Tuning a nanobody against an ABM domain protein

The starting design is a 113-residue nanobody that sits against a helical stretch of its target, an ABM domain-containing protein from Enterobacterales, and reaches across to a neighbouring loop and strands. All structures and binding outcomes here are computed predictions, with no affinity measurements behind them.

Target: MSDKPILIIASMIAKPGKGDELYEVLQRCVPPSRLEQGNVHYDLYRSVENSDSFLFHETWKNAAAVDLHEAQPHFLTLLKEAGPLLAEAPLINKI

Starting nanobody: DVQLVESGGGLVQPGGSLRLSCAASESILAGKVMAWYRQGPGEQRELVAVISSNGRTVYADSVKGRFTISRDNAKNMVYLLMSNLRPEDTAVYYCNRGWEEPWGQGTQVTVSS

Predicted complex (target, then binder):
């Protein structure tokens, strides 16, 4: 009942000229996230029209899976390394 | 409603210490990563420290060894113990869950001689 899948759309915009650096930080989080038992998919997209604009499209089995993801070293490293490269706070929607 | 209330800031001399507190609603804190951020004059908010739901911590290089983040899940509190403060630590400090809206009003820390 409380085991509903969670869809996450996370939008991020790099500081001008930092798009490639942000890409490298973000893409390193993809393989370990996909290995988590609760992950359904974990996809990184980069905007064709704005190479500084990125989107994570993720589905997790349930809220507990999201909580476990946020406790992982690869997630914490993402927070530390991406923050200085961002032009603004990420926009995160959980559905 | 999501509610984050930062407190414990103030004016302190270089080398001094402060402990910041963050009161968070149960829904924010339970099972969630929490972090402290700061924003100096004319600057963007930057990550200071993060603590996972199971207590794993990561710090910005500029504060490592001087600041300690901790949490008390039973009291829905997150703390930042700041030691050996420097003028460059002057900022408004915010606690938050991974850059998510909404942000609290923050608490001002001013380090000056």
């Amino acid at each position: 009942m409380s085991d509903k899948p969670i869809l996450i759309i996370a939008s991020m915009i790099a500081k001008p000229g930092k798009g490639d650096e942000l890409y490298e930080v973000l893409q390193r989080c993809v393989p370990p996230s996909r290995l988590e038992q609760g992950n359904v998919h974990y996809d990184l997209y980069r905007s064709v029209e704005n190479s500084d604009s990125f989107l994570f499209h993720e589905t997790w089995k349930n809220a507990a899976a999201v909580d476990l993801h946020e406790a992982q070293p690869h997630f914490l490293t993402l927070l530390k390394e991406a923050g200085p490269l961002l032009a603004e706070a990420p926009l995160i929607n959980k559905i | 409603d999501v509610q984050l209330v930062e407190s414990g800031g103030g004016l302190v001399q270089p080398g001094g210490s402060l402990r910041l507190s963050c009161a968070a609603s149960e829904s924010i804190l339970a099972g969630k990563v929490m972090a402290w951020y700061r924003q100096g004059p004319g600057e963007q908010r930057e990550l200071v420290a993060v603590i996972s739901s199971n207590g794993r911590t990561v710090y910005a290089d500029s504060v490592k060894g001087r600041f300690t983040i901790s949490r008390d899940n039973a009291k829905n509190m997150v703390y930042l113990l700041m030691s050996n403060l420097r003028p460059e630590d002057t900022a408004v400090y915010y606690c938050n869950r991974g850059w998510e809206e909404p942000w609290g009003q923050g608490t001002q820390v001013t380090v000056s001689s």

Numbering runs sequentially along each chain, not by an antibody scheme. In the nanobody's CDR1, Lys32 forms a salt bridge with target Asp67, and Val33 rests on target Glu70. In CDR2, Val50, Ser52, Arg56 and Val58 gather around target Leu76. In CDR3, Trp99 lies on target Ala89 and Pro90, while Glu100 pairs with target Lys94. Framework residues Gln44, Leu47 and Asp61 meet target Ala87, Leu79 and Lys80, respectively.

Each round mutates the parent, meaning the best nanobody so far, and is judged against it.

Round 1. Is there any binding benefit from S52L, in CDR2? Prediction: None; it is a large liability. Ser52 fits against target Ala71 and Leu76, but with leucine the nanobody finds no dependable placement. Leucine suits such nonpolar neighbours chemically, so the likely trouble is lack of room.

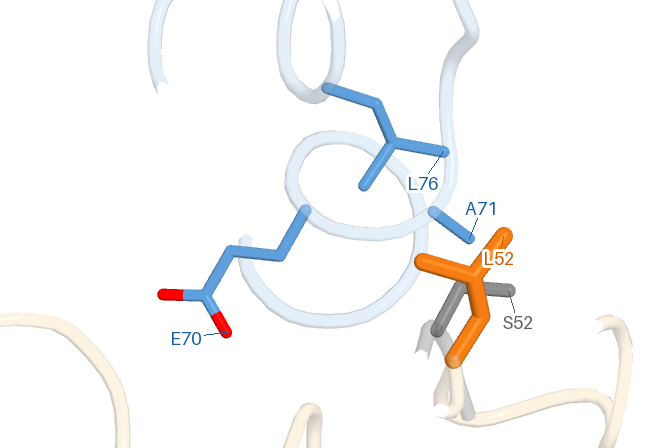
S52L near target Glu70, Ala71 and Leu76, with the old side chain gray, the new one orange and target residues blue. These views use one predicted model apiece and draw its polar contacts as dashes; the text goes by what most predictions agree on, which may be fewer bonds.

Round 2. Should I prioritize S53D, in CDR2? Prediction: No, deprioritize it; expected binding falls sharply. Ser53 only grazes target Ala71, yet aspartate leaves the docking uncertain. So light a contact explains little, though the added negative charge may clash with nearby target Asp67.

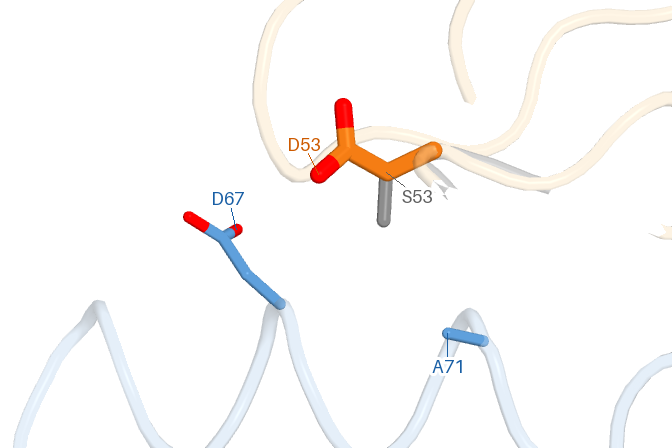
S53D laid onto the parent's pose, with target Asp67 and Ala71.

Round 3. Could you tell me whether V50D, in CDR2, improves affinity? Prediction: No, modelled affinity drops steeply. Val50 presses on target Leu76, and the aspartate variant has no reliable binding position. Burying a charge against a leucine probably costs water contacts that nothing replaces.

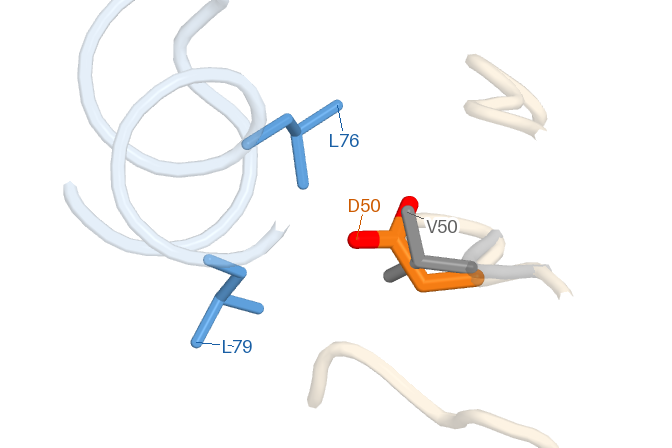
V50D laid onto the parent's pose, with target Leu76 and Leu79.

Round 4. Is W99I, in CDR3, an upgrade? Prediction: No, a major downgrade. Trp99 covers target Ala89 and Pro90, and with isoleucine no convincing complex forms. Both side chains are hydrophobic, which suggests that the broad ring itself matters.

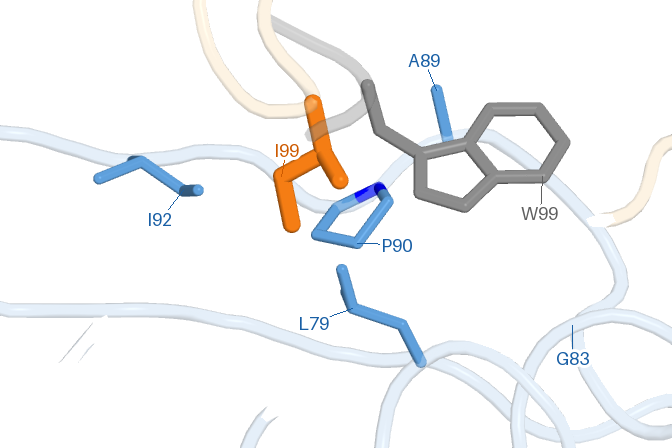
W99I with target Leu79, Gly83, Ala89, Pro90 and Ile92.

Round 5. Before I order K32F, in CDR1, does it hurt binding? Prediction: Yes, predicted binding suffers badly. Lys32 both leans on target Asp67 and pairs with its charge. Phenylalanine cannot make that salt bridge, which may be why the nanobody no longer docks reliably.

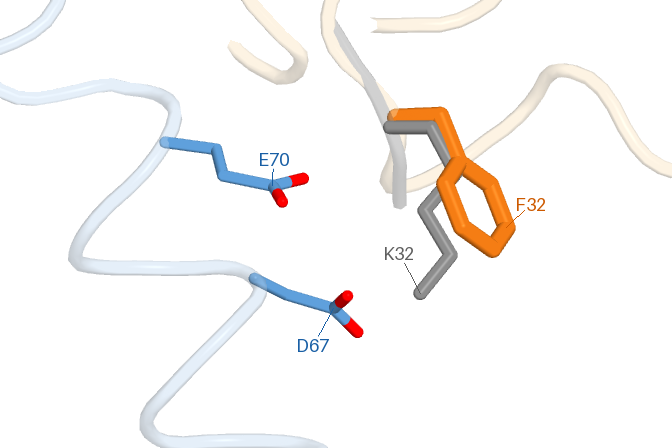
K32F with target Asp67 and Glu70.

Round 6. Does W99Y tighten or loosen the modelled complex? Prediction: It loosens it greatly. Tyrosine keeps an aromatic ring where Trp99 meets target Ala89 and Pro90, yet the placement becomes doubtful. A smaller, more polar ring seems a poor substitute on this nonpolar surface.

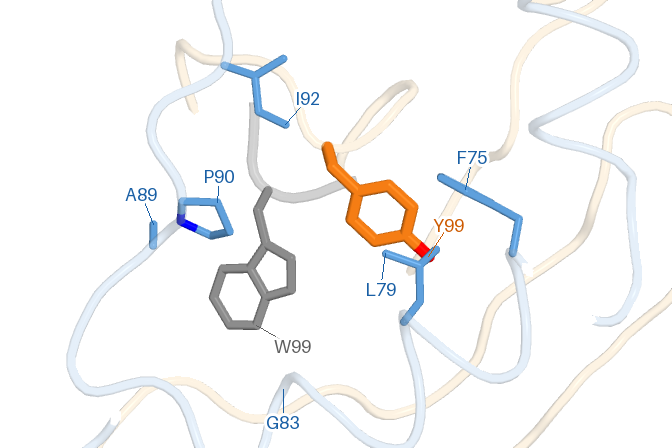
W99Y laid onto the parent's pose, with target Phe75, Leu79, Gly83, Ala89, Pro90 and Ile92.

Round 7. Is there any binding benefit from V50Y? Prediction: None; it is a serious liability. Replacing the compact valine against target Leu76 leaves no trustworthy complex, perhaps through crowding. Together with V50D, this suggests that the position needs something both small and nonpolar.

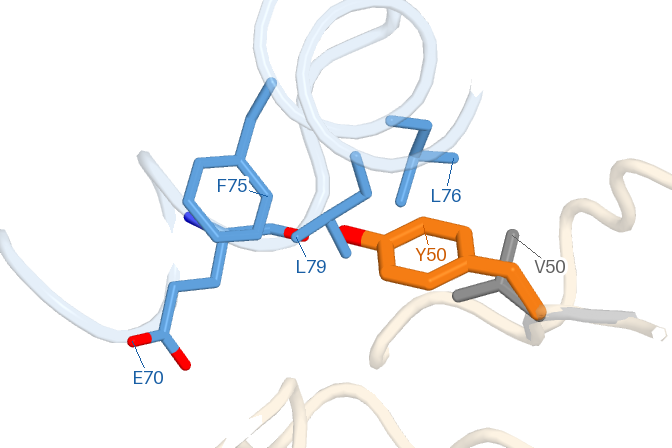
V50Y laid onto the parent's pose, with target Glu70, Phe75, Leu76 and Leu79.

Round 8. Should I prioritize G98P, in CDR3? Prediction: Yes, prioritize it; expected binding rises greatly. Gly98 only brushes target Ile92, whereas Pro98 sits on target Leu79. Next door, Trp99 gives up target Ala89 and gains Met12, Leu79 and Ile92, while the nanobody's Glu100 no longer lies close to the like charge of target Glu70. Proline adds nonpolar surface and restricts the backbone, plausibly holding the loop in a better-fitting shape. This variant becomes the parent.

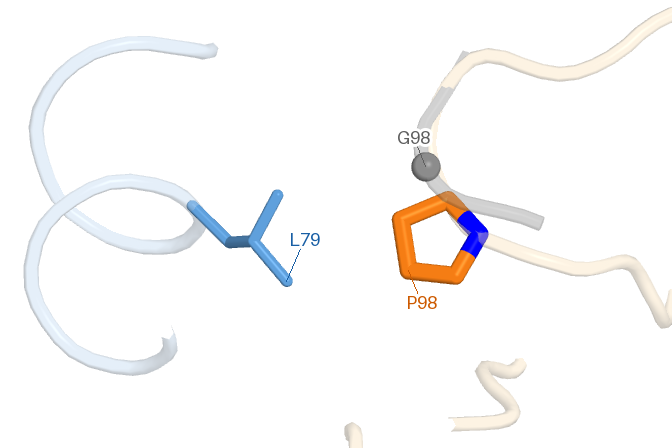
G98P with target Leu79.

Round 9. Does W99Y improve affinity with Pro98 in place? Prediction: No, modelled affinity drops. Trp99 now spans target Met12, Leu79, Leu86, Pro90 and Ile92, and tyrosine keeps only Leu79 and Pro90. The complex survives this time, but the smaller ring appears unable to fill the patch.

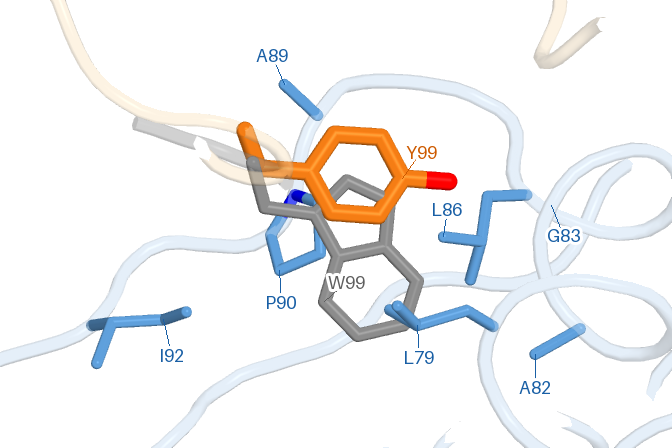
W99Y with target Leu79, Ala82, Gly83, Leu86, Ala89, Pro90 and Ile92.

Round 10. Is E100R, in CDR3, an upgrade? Prediction: Yes, an upgrade. The charge reversal swaps partners: Glu100 pairs with target Lys94, whereas Arg100 pairs with target Glu70. Arginine also lies near the like charge of Lys94, and the nanobody's Arg56 loses its contact with target Leu76. The new salt bridge apparently outweighs these costs, and E100R is carried forward.

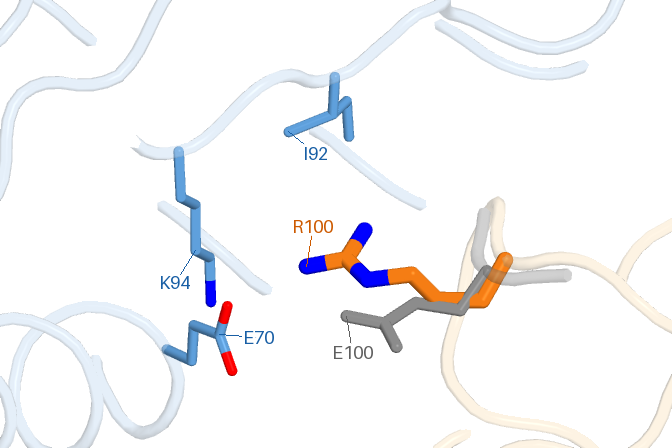
E100R with target Glu70, Ile92 and Lys94.

Round 11. Before I order I28S+L29I+V33A+M34I, all in CDR1, does the set hurt binding? Prediction: No, it helps predicted binding. Ala33 rests on target Glu70 as valine did, and the other three positions make no lasting target contact before or after. Elsewhere, Val50 gains target Leu79, Pro98 gains target Phe75, and Arg97 gains a salt bridge with target Asp67, although Trp99 loses target Leu86. The loops may be seating differently, but this round cannot credit any single mutation. All four join the parent.

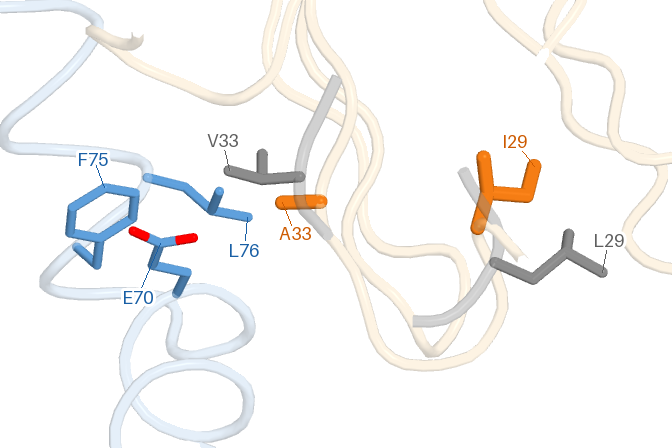
V33A and L29I with target Glu70, Phe75 and Leu76.

Round 12. Does E101P, in CDR3, tighten or loosen the modelled complex? Prediction: It loosens it. Neither residue at this position touches the target consistently, yet Leu47 loses target Lys80 and Trp99 loses target Leu78. A second proline may bend the loop away from its best fit.

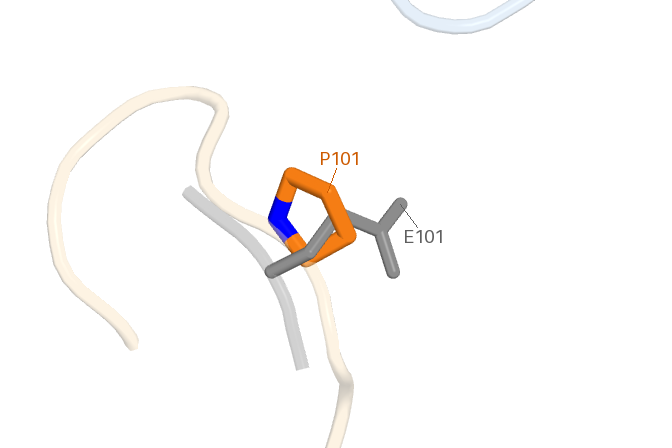
E101P, with no target residue close enough to draw.

Round 13. Is there any binding benefit from S52W? Prediction: None; it is a severe liability. Ser52 tucks against target Ala71, and with tryptophan the nanobody has no settled position. As with leucine, the space seems too tight.

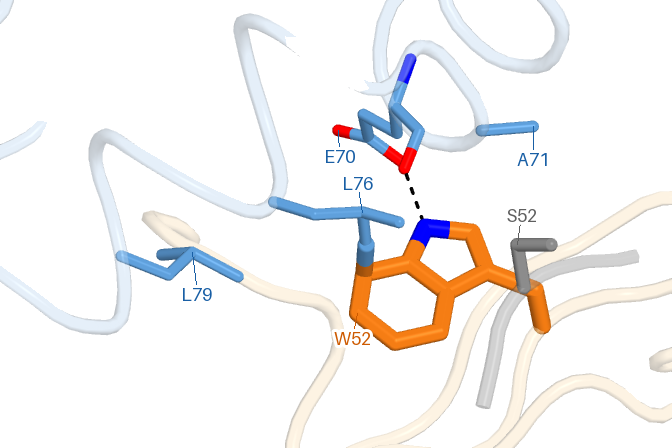
S52W with target Glu70, Ala71, Leu76 and Leu79.

Round 14. Should I prioritize I34M, which restores the starting residue? Prediction: No, deprioritize it; expected binding falls. Neither side chain holds a contact with the target, though Leu47 loses target Lys80. This isolates one mutation from round 11 and suggests that Ile34 helps indirectly, perhaps by supporting the nanobody's loops.

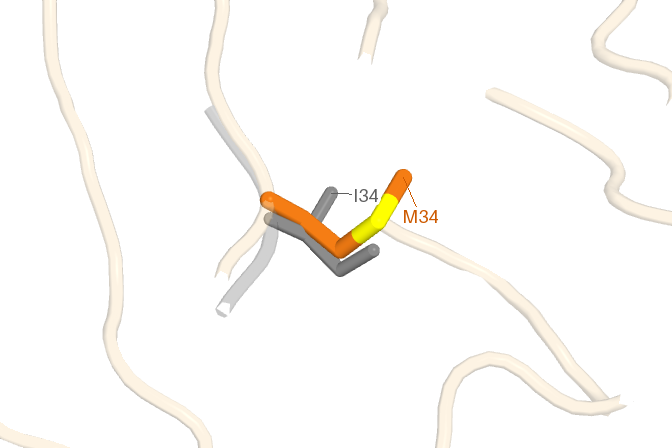
I34M, with no target residue close enough to draw.

Round 15. Could you tell me whether S52N+S53Y+V58A+R97N improves affinity? Prediction: No, modelled affinity plunges. In the parent, Ser52 and, faintly, Ser53 meet target Ala71; Val58 lies on target Leu76 and Lys80; and Arg97 bridges target Asp67 and Glu70. The variant cannot be placed with confidence. Crowding, lost packing and lost charge pairing could each contribute, and their shares cannot be separated.

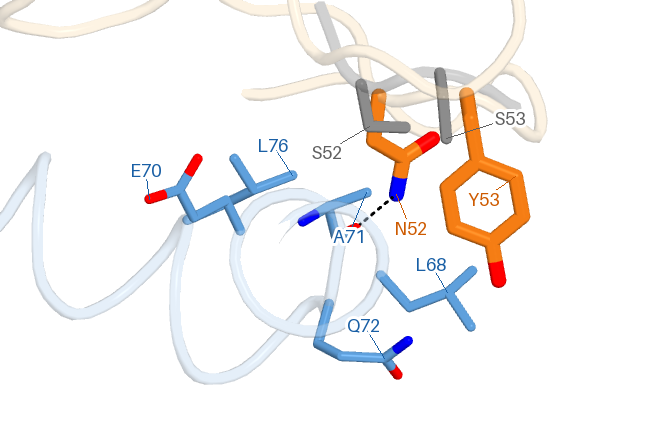
S52N and S53Y with target Leu68, Glu70, Ala71, Gln72 and Leu76.

Round 16. Is V58G, in CDR2, an upgrade? Prediction: No, a steep downgrade. Val58 lies across target Leu76 and Lys80, whereas glycine keeps no stable contact. Removing the side chain probably uncovers the edge of the hydrophobic patch.

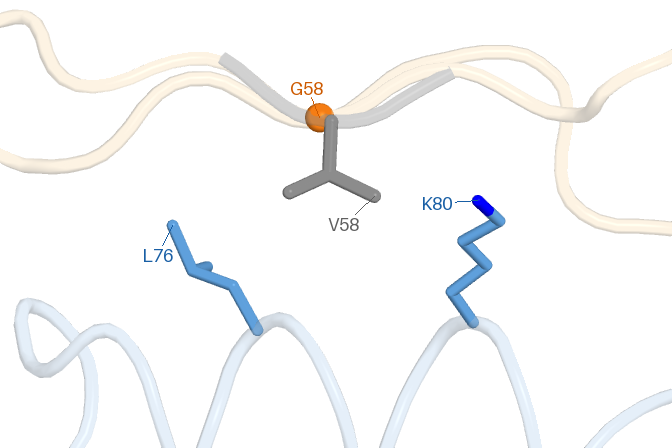
V58G with target Leu76 and Lys80.

Round 17. Before I order S52L on the current parent, does it hurt binding? Prediction: Yes, predicted binding suffers heavily. Leucine replaces the serine beside target Ala71, and the docking again becomes unreliable. The gains elsewhere do not seem to have made room here.

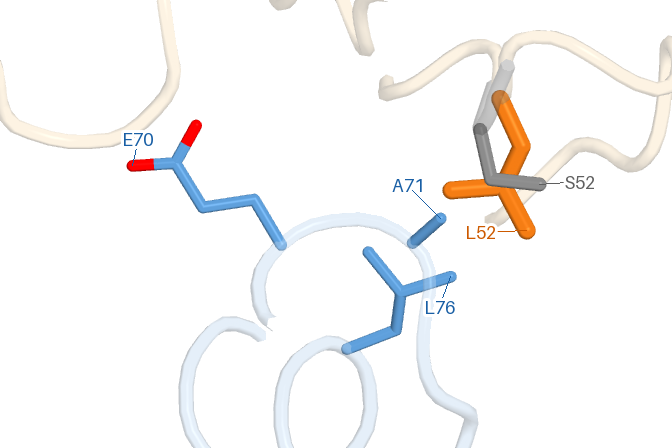
S52L with target Glu70, Ala71 and Leu76.

The best design overall is the parent from round 11, carrying I28S+L29I+V33A+M34I+G98P+E100R. Its interface is modelled with confidence, and it is predicted to bind far better than the start.

Final nanobody: DVQLVESGGGLVQPGGSLRLSCAASESSIAGKAIAWYRQGPGEQRELVAVISSNGRTVYADSVKGRFTISRDNAKNMVYLLMSNLRPEDTAVYYCNRPWREPWGQGTQVTVSS

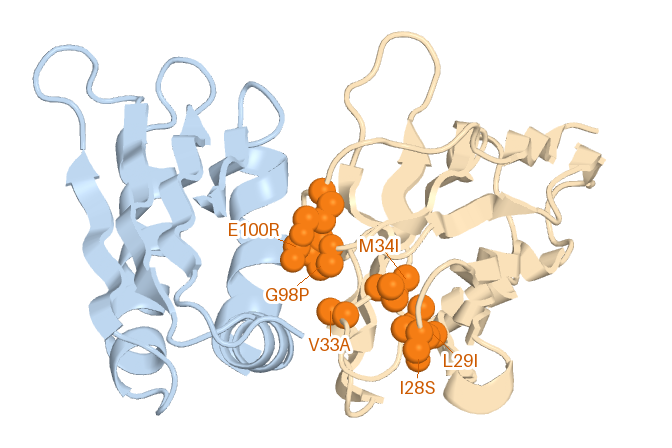
The whole final complex, with the target pale blue, the nanobody pale orange and side chains that differ from the start as orange spheres.

What does this target want from a binder? The predictions favor close nonpolar cover of its helical residues Phe75, Leu76 and Leu79. The nanobody supplies this with compact valines at 50 and 58 and proline at 98, supported by Leu47. Position 99 does best with tryptophan, whose broad ring finally reaches target Met12, Leu78, Leu79, Ala82 and Pro90.

They also favor positive side chains facing target Asp67 and Glu70, here Lys32, Arg97 and Arg100, and a small serine at 52 beside target Ala71. Isoleucine is preferred to methionine at 34, despite making no steady target contact. The nanobody's Gln44 and Arg56 hydrogen-bond to the target backbone at Ala87 and Ala71, and its Asp61 pairs with target Lys80, but these three are never varied.

On the same computed evidence, avoid bulk at 52, aspartate at 53, charge or a large ring at 50, phenylalanine at 32, glycine at 58, proline at 101 and smaller replacements for Trp99.